Student: Which surface of the target does this binder cover? The target is a gamma carbonic anhydrase family protein from Bacillota, and the binder is a 71-residue minibinder.
Target sequence: MIRTFQNKTPEIHESAYIDETSKIIGDVEIGENSSVWCGAVIRGDLQTIKIGKNCNIQDNAVLHTGYTEALDIGDNTSVGHMAVLHGCTIKGNCVIGIGAVIMNGAVIGKNCIIGAGSLIPPGKVIEDGSVTVGNPFKIIRKASEKDLSYIKKNAQGYVELKEEYKKAELK
Starting binder sequence: HDGNAPATEEEMLELFRRELEGKSKEVAEGAREDMTGVWREDLAAGKPLTYNEFLSLLRAVITLQIIYNSQ

Folding the sequences together gives this model.
């Protein structure tokens, strides 16, 4: 479901895949080849939500803003099932793990992995190339070449998968 | 043992044996590598993890390695 709120209509690139069970409301931008999966909620009713190219917003993820904090997700970023992104900045080429929670004003640098179930508290800055897990969170290493490959493979896998879903819908 | 006291090396080695039992070679190797580096870095910084903190982090790292090696 795609819905206008207060004269702001989601701007979704034609190449994006949006599952019919998702809810996208208000001041939301979704870039090329991005995908939004079953039951995801993207609600841009307080501040702007921007999602770059080749991103995937997986099942039941919740994207919302704070009163003063927009939500910005850079290119090639995977947002895991049931993750909650609330008024934060993800600079791109990241994996946000299943069930992770990222709070107002937090900044996740480029080339990061946030492990499943991690909590990133308000205002925390995770520098580029960090592999981070847990609650309380801990940076456990710098991203290796293998980690970077994993990030790219995940994002590209969803770009390919959404094409298969589009094909199935045409039948 | 006191879960809120700093983990001893013996406790950490036993947690490795217990929590990695039955895991694939790739998961076990990755988890040992990650946790050993973190433990030594924290100890050198004068910030040793408590037993409960180490166990919690070890389980989070194992989860990361399982997901990572299943995709």
């Amino acid at each position: 479901m795609i819905r206008t709120f207060q004269n702001k209509t989601p701007e979704i690139h034609e190449s994006a895949y949006i599952d019919e069970t998702s809810k996208i409301i208000g001041d939301v931008e979704i870039g090329e080849n991005s995908s939004v999966w079953c039951g995801a909620v993207i609600r841009g009713d307080l501040q702007t939500i921007k999602i770059g190219k080749n991103c995937n917003i997986q099942d039941n993820a919740v994207l919302h803003t704070g009163y003063t904090e927009a939500l910005d997700i850079g290119d090639n970023t995977s947002v895991g099932h049931m993750a909650v992104l609330h008024g934060c900045t993800i600079k791109g080429n990241c994996v946000i793990g299943i069930g992770a929670v990222i709070m107002n004003g937090a900044v996740i640098g480029k080339n990061c992995i946030i492990g499943a179930g991690s909590l990133i508290p308000p205002g925390k800055v995770i520098e580029d190339g960090s592999v981070t897990v847990g609650n309380p969170f801990k940076i456990i290493r710098k991203a290796s070449e293998k980690d970077l490959s994993y990030i790219k493979k995940n994002a590209q896998g969803y770009v390919e998968l959404k094409e298969e879903y589009k094909k199935a819908e045409l039948k | 043992h006191d879960g809120n006291a700093p983990a001893t090396e013996e406790e950490m080695l036993e947690l490795f044996r217990r929590e990695l039992e039955g895991k694939s070679k790739e998961v076990a190797e990755g988890a040992r590598e990650d946790m050993t580096g973190v433990w030594r870095e924290d100890l050198a910084a004068g910030k040793p993890l408590t037993y409960n903190e180490f166990l919690s982090l070890l389980r989070a790292v194992i989860t990361l390695q399982i997901i990572y090696n299943s995709q």

Tutor: It covers a patch of strands and loops with a helix at one edge. The patch mixes greasy residues, the target's Val133 and Ile140, with positive ones, its Lys138, Arg141 and Lys146. The binder's second helix supplies Asp34, which lies against Ile140 and forms a salt bridge with Arg141, Val38, which touches Lys138 and Ile140, and Asp42, which forms a salt bridge with Lys138. Its third helix supplies Leu57 against Lys138, Ala60 and Leu64 against Val133, Val61 against Ile140, and Tyr68 near Lys146, Asp147 and Tyr150. Every structure and every verdict here is computed, not measured in a lab.

Student: The starting design is the first reference, then. What does the variant with methionine in place of Ala60 and arginine in place of Gln65 do?

Tutor: Its predicted affinity is lower, so the reference stays. Both positions are on the third helix. Ala60 touches the target's Val133; Met60 keeps that and adds Gly117 and Gly134. Gln65 only grazes the target's Arg141, and Arg65 puts a second positive charge near it. That repulsion may contribute, but the edits come together, so neither can be blamed alone.

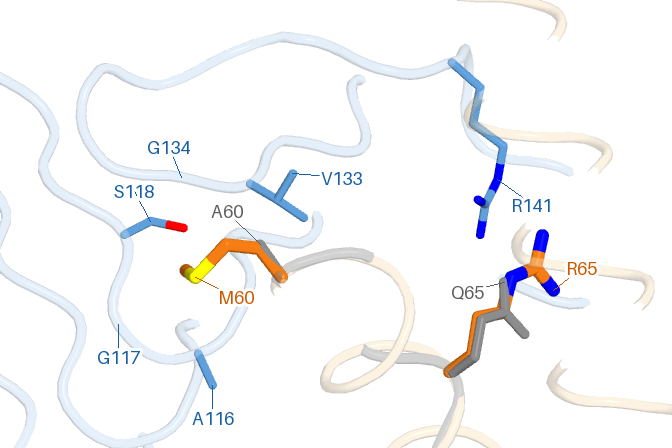
Methionine at binder position 60 and arginine at 65, with the target's Val133, Gly134 and Arg141 among the residues drawn; old side chains are gray, new ones orange and target residues blue. Only one of the repeated predictions is pictured each time, with dashes for its possible hydrogen bonds; only those that persist from model to model count as bonds in the text.

Student: Next is valine in place of Leu57, also on the third helix.

Tutor: Predicted affinity is essentially unchanged, and the reference stands. Leu57 rests on the target's Lys138, and the smaller Val57 still does. The binder's Val38 loses its own contact with Lys138, apparently at little cost.

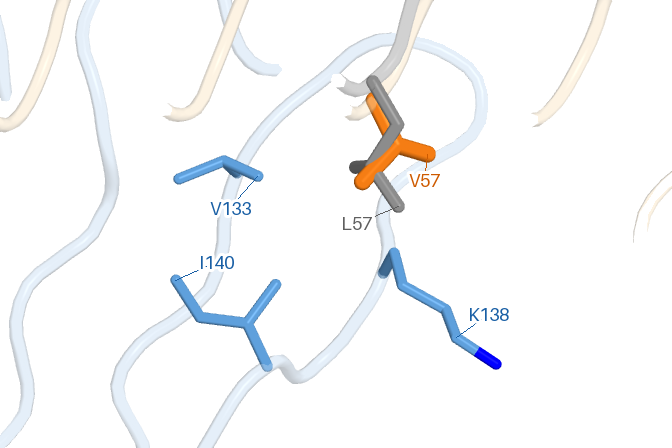
Valine in place of the binder's Leu57, near the target's Val133, Lys138 and Ile140.

Student: And asparagine in place of Val38, together with phenylalanine in place of Val61?

Tutor: This variant scores far below the reference, which is kept. Val38, on the second helix, touches the target's Lys138 and Ile140; Val61, on the third, touches Ile140. The model can't place the variant reliably, so there are no new contacts to interpret. Polar Asn38 is probably a poor partner for greasy Ile140, but the pair can't be separated.

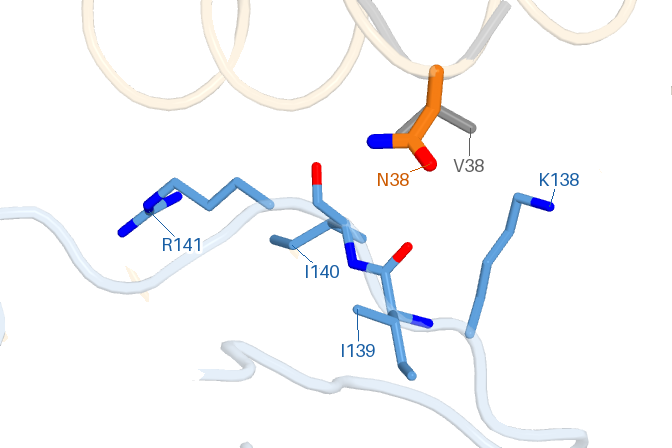
Asparagine in place of the binder's Val38, laid onto the earlier design's pose beside the target's Lys138 and Ile140.

Student: What about methionine in place of Tyr68, near the end of the third helix?

Tutor: It is predicted to bind more tightly, and becomes the new reference. Tyr68 hydrogen-bonds to the target's Asp147 and to the backbone of Lys146 and Asp147, while resting on Lys146 and Tyr150. Met68 gives up those hydrogen bonds and lies against Ile113, Asp147 and Tyr150. The binder's Asn69 also gains a hydrogen bond to Lys146. A plausible reading is that a greasy side chain suits Ile113 and Tyr150 well enough to repay the loss.

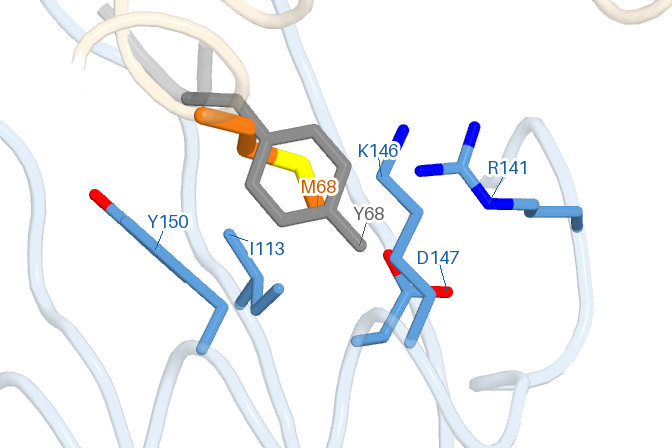
Methionine in place of the binder's Tyr68, with the target's Ile113, Lys146, Asp147 and Tyr150.

Student: With Met68 carried forward, consider tyrosine in place of Leu57.

Tutor: Predicted affinity rises again, so Tyr57 joins Met68 in the reference. Leu57 touches only the target's Lys138. Tyr57 keeps that contact and its side chain adds a hydrogen bond to the backbone of the target's Pro136. The binder's Leu64 loses its contact with Val133, so the new hydrogen bond probably outweighs that.

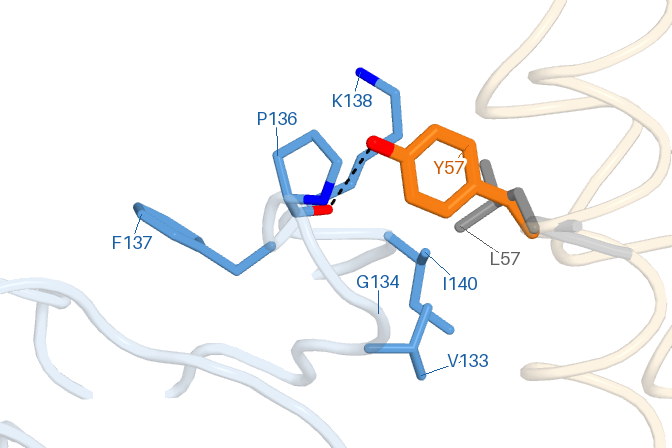
Tyrosine in place of the binder's Leu57, near the target's Pro136 and Lys138.

Student: Now methionine in place of Val38?

Tutor: Predicted affinity falls, and the reference holds. Met38 touches the same target residues as Val38, Lys138 and Ile140. Around it, Tyr57 gains Gly134 and Leu64 regains Val133, but Val61 loses Ile140. The longer side chain perhaps disturbs its neighbors' fit.

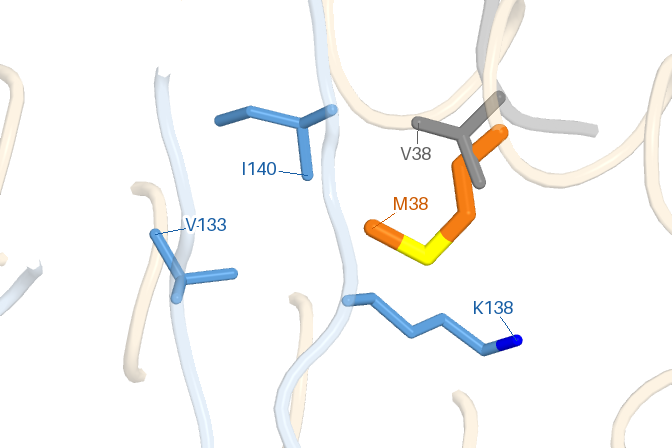
Methionine in place of the binder's Val38, beside the target's Lys138 and Ile140.

Student: Arginine in place of Tyr57, with tyrosine in place of Gln71 in the tail?

Tutor: The predicted drop is large, so neither edit is kept. Arg57 loses the hydrogen bond to Pro136 and brings a positive charge close to the target's Lys138, a likely source of repulsion. Gln71 lies against the target's Tyr150, whereas Tyr71 only grazes Lys153. Val61 also loses Ile140. The variant doesn't divide the damage between the two edits.

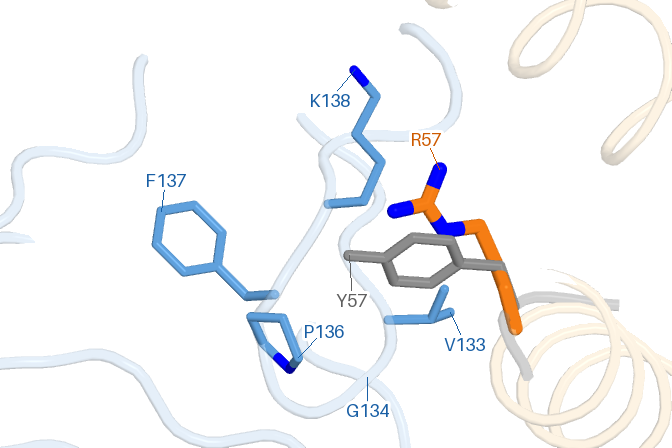
Arginine in place of the binder's Tyr57, with the target's Pro136 and Lys138 among the residues drawn.

Student: Arginine in place of Leu64, in the middle of the third helix?

Tutor: It is predicted to bind much more weakly; Leu64 stays. In the reference Leu64 sits lightly among the target's Ile113, Val131, Val133, Ile140 and Arg141. Arg64 gains a salt bridge with Asp147 and a contact with Val131, but it also approaches Arg141, and the binder's Ala60 and Val61 lose Val133 and Ile140. A charge in such greasy surroundings is probably costly, even with a salt bridge.

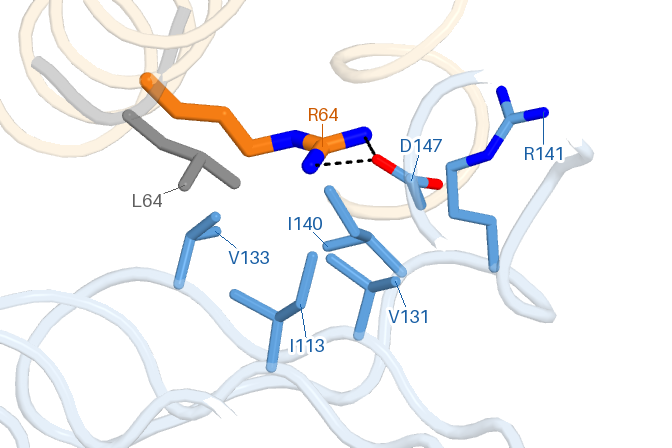
Arginine in place of the binder's Leu64, with the target's Val131, Arg141 and Asp147.

Student: Then tryptophan in place of Leu49, in a loop, and leucine in place of Asn69, on the third helix.

Tutor: This pair scores below the reference, which remains. Trp49 rests firmly on the target's Lys138, which Leu49 only brushes. Leu69 makes no steady contact, so Asn69's hydrogen bond to Lys146 is gone. That loss may matter, though the variant can't show which edit is responsible.

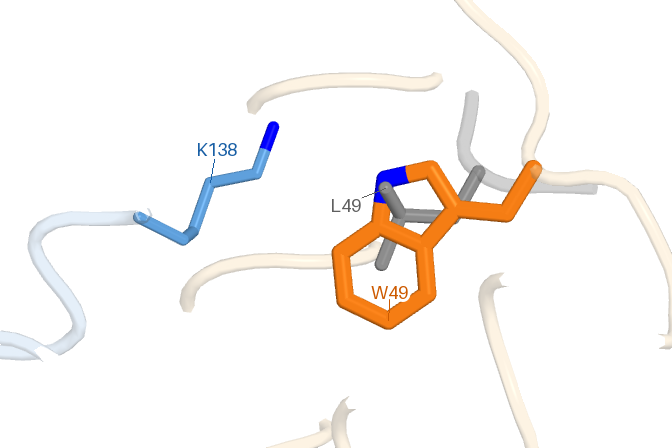
Tryptophan in place of the binder's Leu49, beside the target's Lys138.

Student: Serine in place of Ala60 and methionine in place of Ile67, both on the third helix?

Tutor: No real change is predicted, and the reference is retained. Ser60 touches the target's Val133 just as Ala60 does, and Met67 grazes Tyr150 much like Ile67. Met68 gains a contact with Lys146, without visible benefit. Small Ser60 probably fits because it is close to alanine in size.

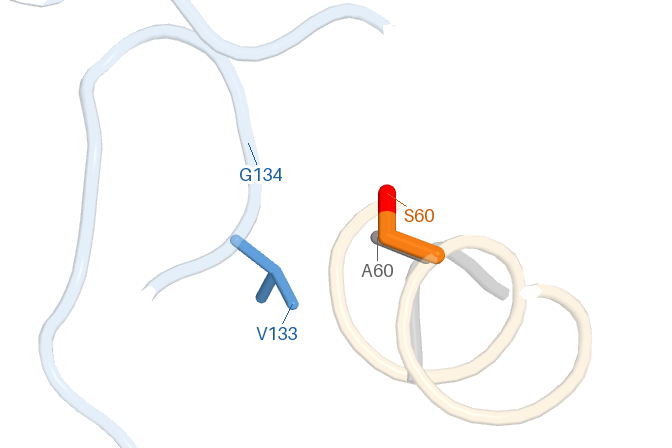
Serine in place of the binder's Ala60, near the target's Val133 and Gly134.

Student: Phenylalanine in place of Tyr57?

Tutor: Predicted affinity is lower, so Tyr57 stays. Phe57 still rests on the target's Lys138 and adds Gly134, but it can't make the hydrogen bond to Pro136's backbone. As phenylalanine is tyrosine without its hydroxyl, the missing hydrogen bond is the likeliest reason.

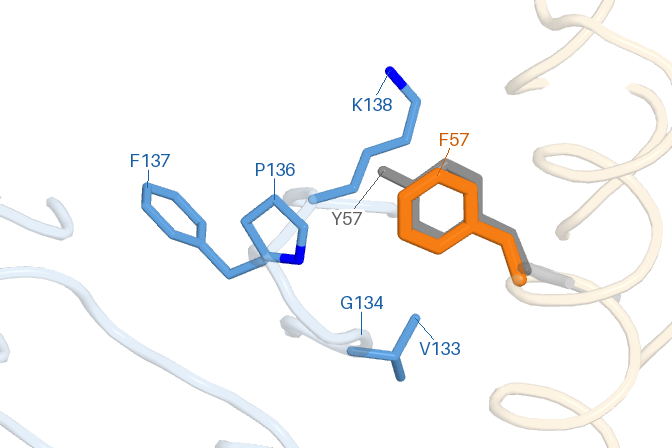
Phenylalanine in place of the binder's Tyr57, with the target's Gly134, Pro136 and Lys138.

Student: And tryptophan in place of Tyr57?

Tutor: It comes out level with the reference, which is left as it is. Trp57 keeps both the contact with the target's Lys138 and the hydrogen bond to Pro136's backbone, and Leu64 regains Val133. An aromatic ring that can also hydrogen-bond seems to be what this spot accepts.

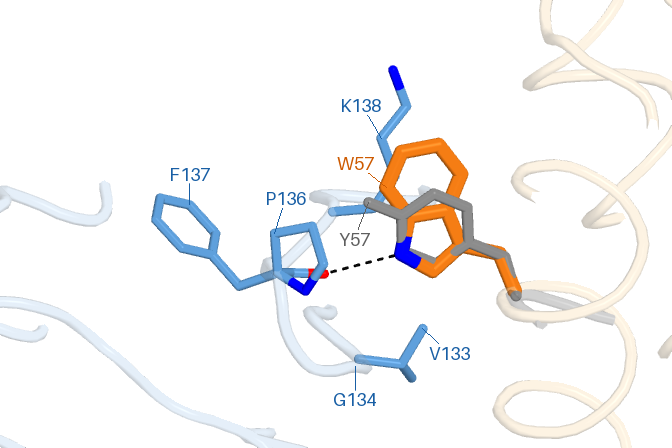
Tryptophan in place of the binder's Tyr57, with the target's Pro136 and Lys138.

Student: Tryptophan in place of Leu64?

Tutor: Predicted affinity falls sharply, and Leu64 is kept. Trp64 lies against the target's Ile113 and Tyr150, and Tyr57 gains Gly134, so the contact list looks richer, not poorer. The contacts don't explain the result; the side chain's bulk may be too much here.

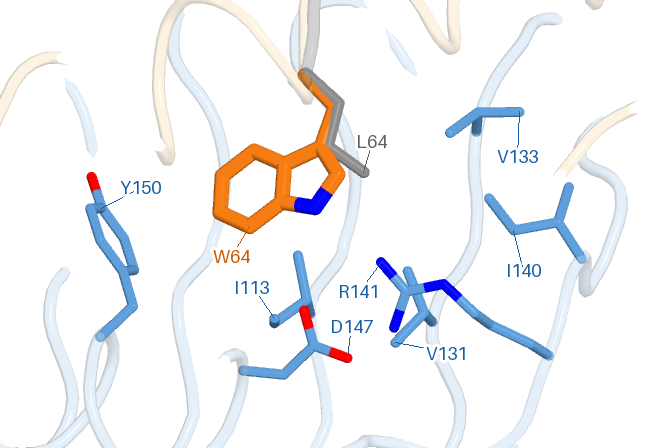
Tryptophan in place of the binder's Leu64, near the target's Ile113 and Tyr150.

Student: Valine in place of Leu49 and lysine in place of Gln71?

Tutor: Far weaker binding is predicted, so both edits are dropped. Val49 loses the light touch on the target's Lys138, and Lys71 loses Tyr150. Val61 also lets go of Ile140, while Tyr57 gains Gly134 and Leu64 gains Val133. Lost contacts at both loop positions may add up, but their shares are unknown.

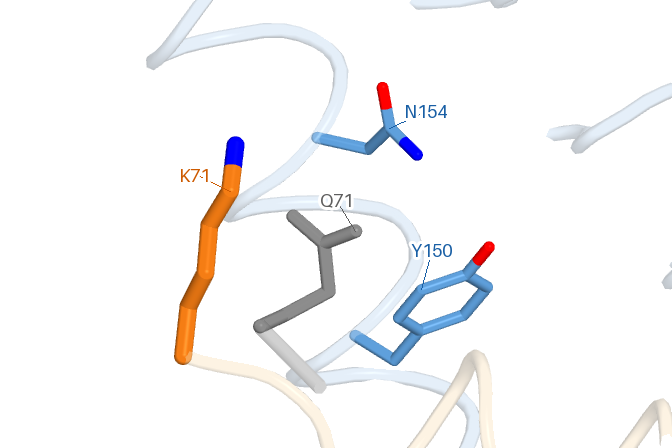
Lysine in place of the binder's Gln71, near the target's Tyr150 and Asn154.

Student: Histidine in place of Tyr57?

Tutor: This one is predicted to bind more weakly, leaving the reference in place. His57 still touches the target's Lys138, and Leu64 regains Val133, but the hydrogen bond to Pro136 disappears. As with Phe57, that loss is the probable cause.

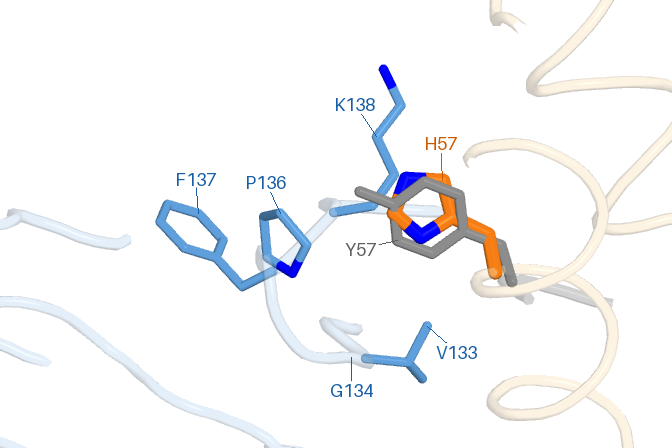
Histidine in place of the binder's Tyr57, with the target's Pro136 and Lys138.

Student: Methionine in place of Gln65 and serine in place of Asn69?

Tutor: Predicted affinity barely moves, and the reference is unchanged. Met65 grazes the target's Arg141 as Gln65 does. Ser69 loses the hydrogen bond to Lys146, but the binder's Glu26 gains a salt bridge with that same lysine, which may compensate.

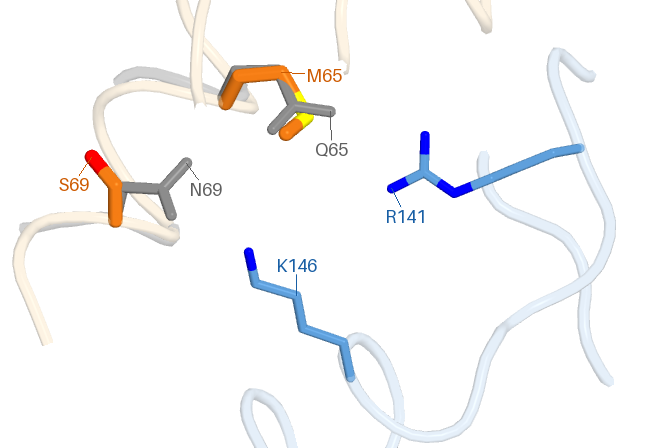
Methionine at binder position 65 and serine at 69, near the target's Arg141 and Lys146.

Student: Valine in place of Ala7, in a loop, with alanine in place of Ile67?

Tutor: The variant scores above the reference and replaces it. Position 7 makes no steady contact with the target before or after, and Ala67 grazes Tyr150 as Ile67 does. Met68 gains Lys146, but the same gain accompanies Met67 without any predicted benefit. The contacts therefore don't explain the rise, and neither edit can claim it.

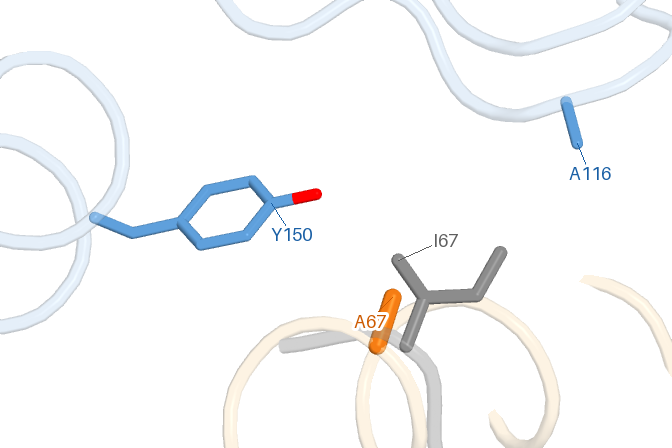
Alanine in place of the binder's Ile67, near the target's Ala116 and Tyr150.

Student: Which design is the overall best, then?

Tutor: The last one, carrying Val7, Tyr57, Ala67 and Met68. Its predicted affinity is far higher than the starting design's, though whether it really binds is unknown.
Final binder sequence: HDGNAPVTEEEMLELFRRELEGKSKEVAEGAREDMTGVWREDLAAGKPLTYNEFLSYLRAVITLQIAMNSQ

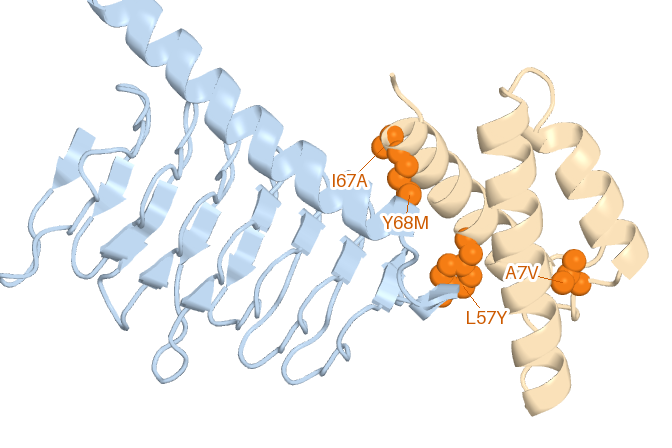
The whole final complex, with the target in pale blue, the binder in pale orange and the side chains that differ from the start as orange spheres.

Student: What does this target want from a binder?

Tutor: The predictions favor a mostly greasy core with a few well-placed polar contacts. Position 57 is the clearest lesson: tyrosine or tryptophan, which rest on the target's Lys138 and hydrogen-bond to Pro136's backbone, score above phenylalanine and histidine, which lack that bond. Arginine there also looks poor, though it is tested only alongside another edit.

Position 68 favors methionine over tyrosine, against the target's Tyr150. Position 64 favors leucine; arginine and tryptophan both cost a great deal. Position 38 favors valine over methionine, and asparagine is suspect. Position 60 tolerates alanine or serine, while methionine is doubtful. Val61 is worth keeping against Ile140, though its only replacement comes with the asparagine edit.

Asp34 and Asp42 are never varied, but their negative charges suit the target's Arg141 and Lys138. By the same logic, it is wise to avoid adding positive charge near those residues. Asn69's hydrogen bond to Lys146 looks useful but perhaps replaceable. Finally, more contacts don't guarantee a better prediction, as Trp64 shows.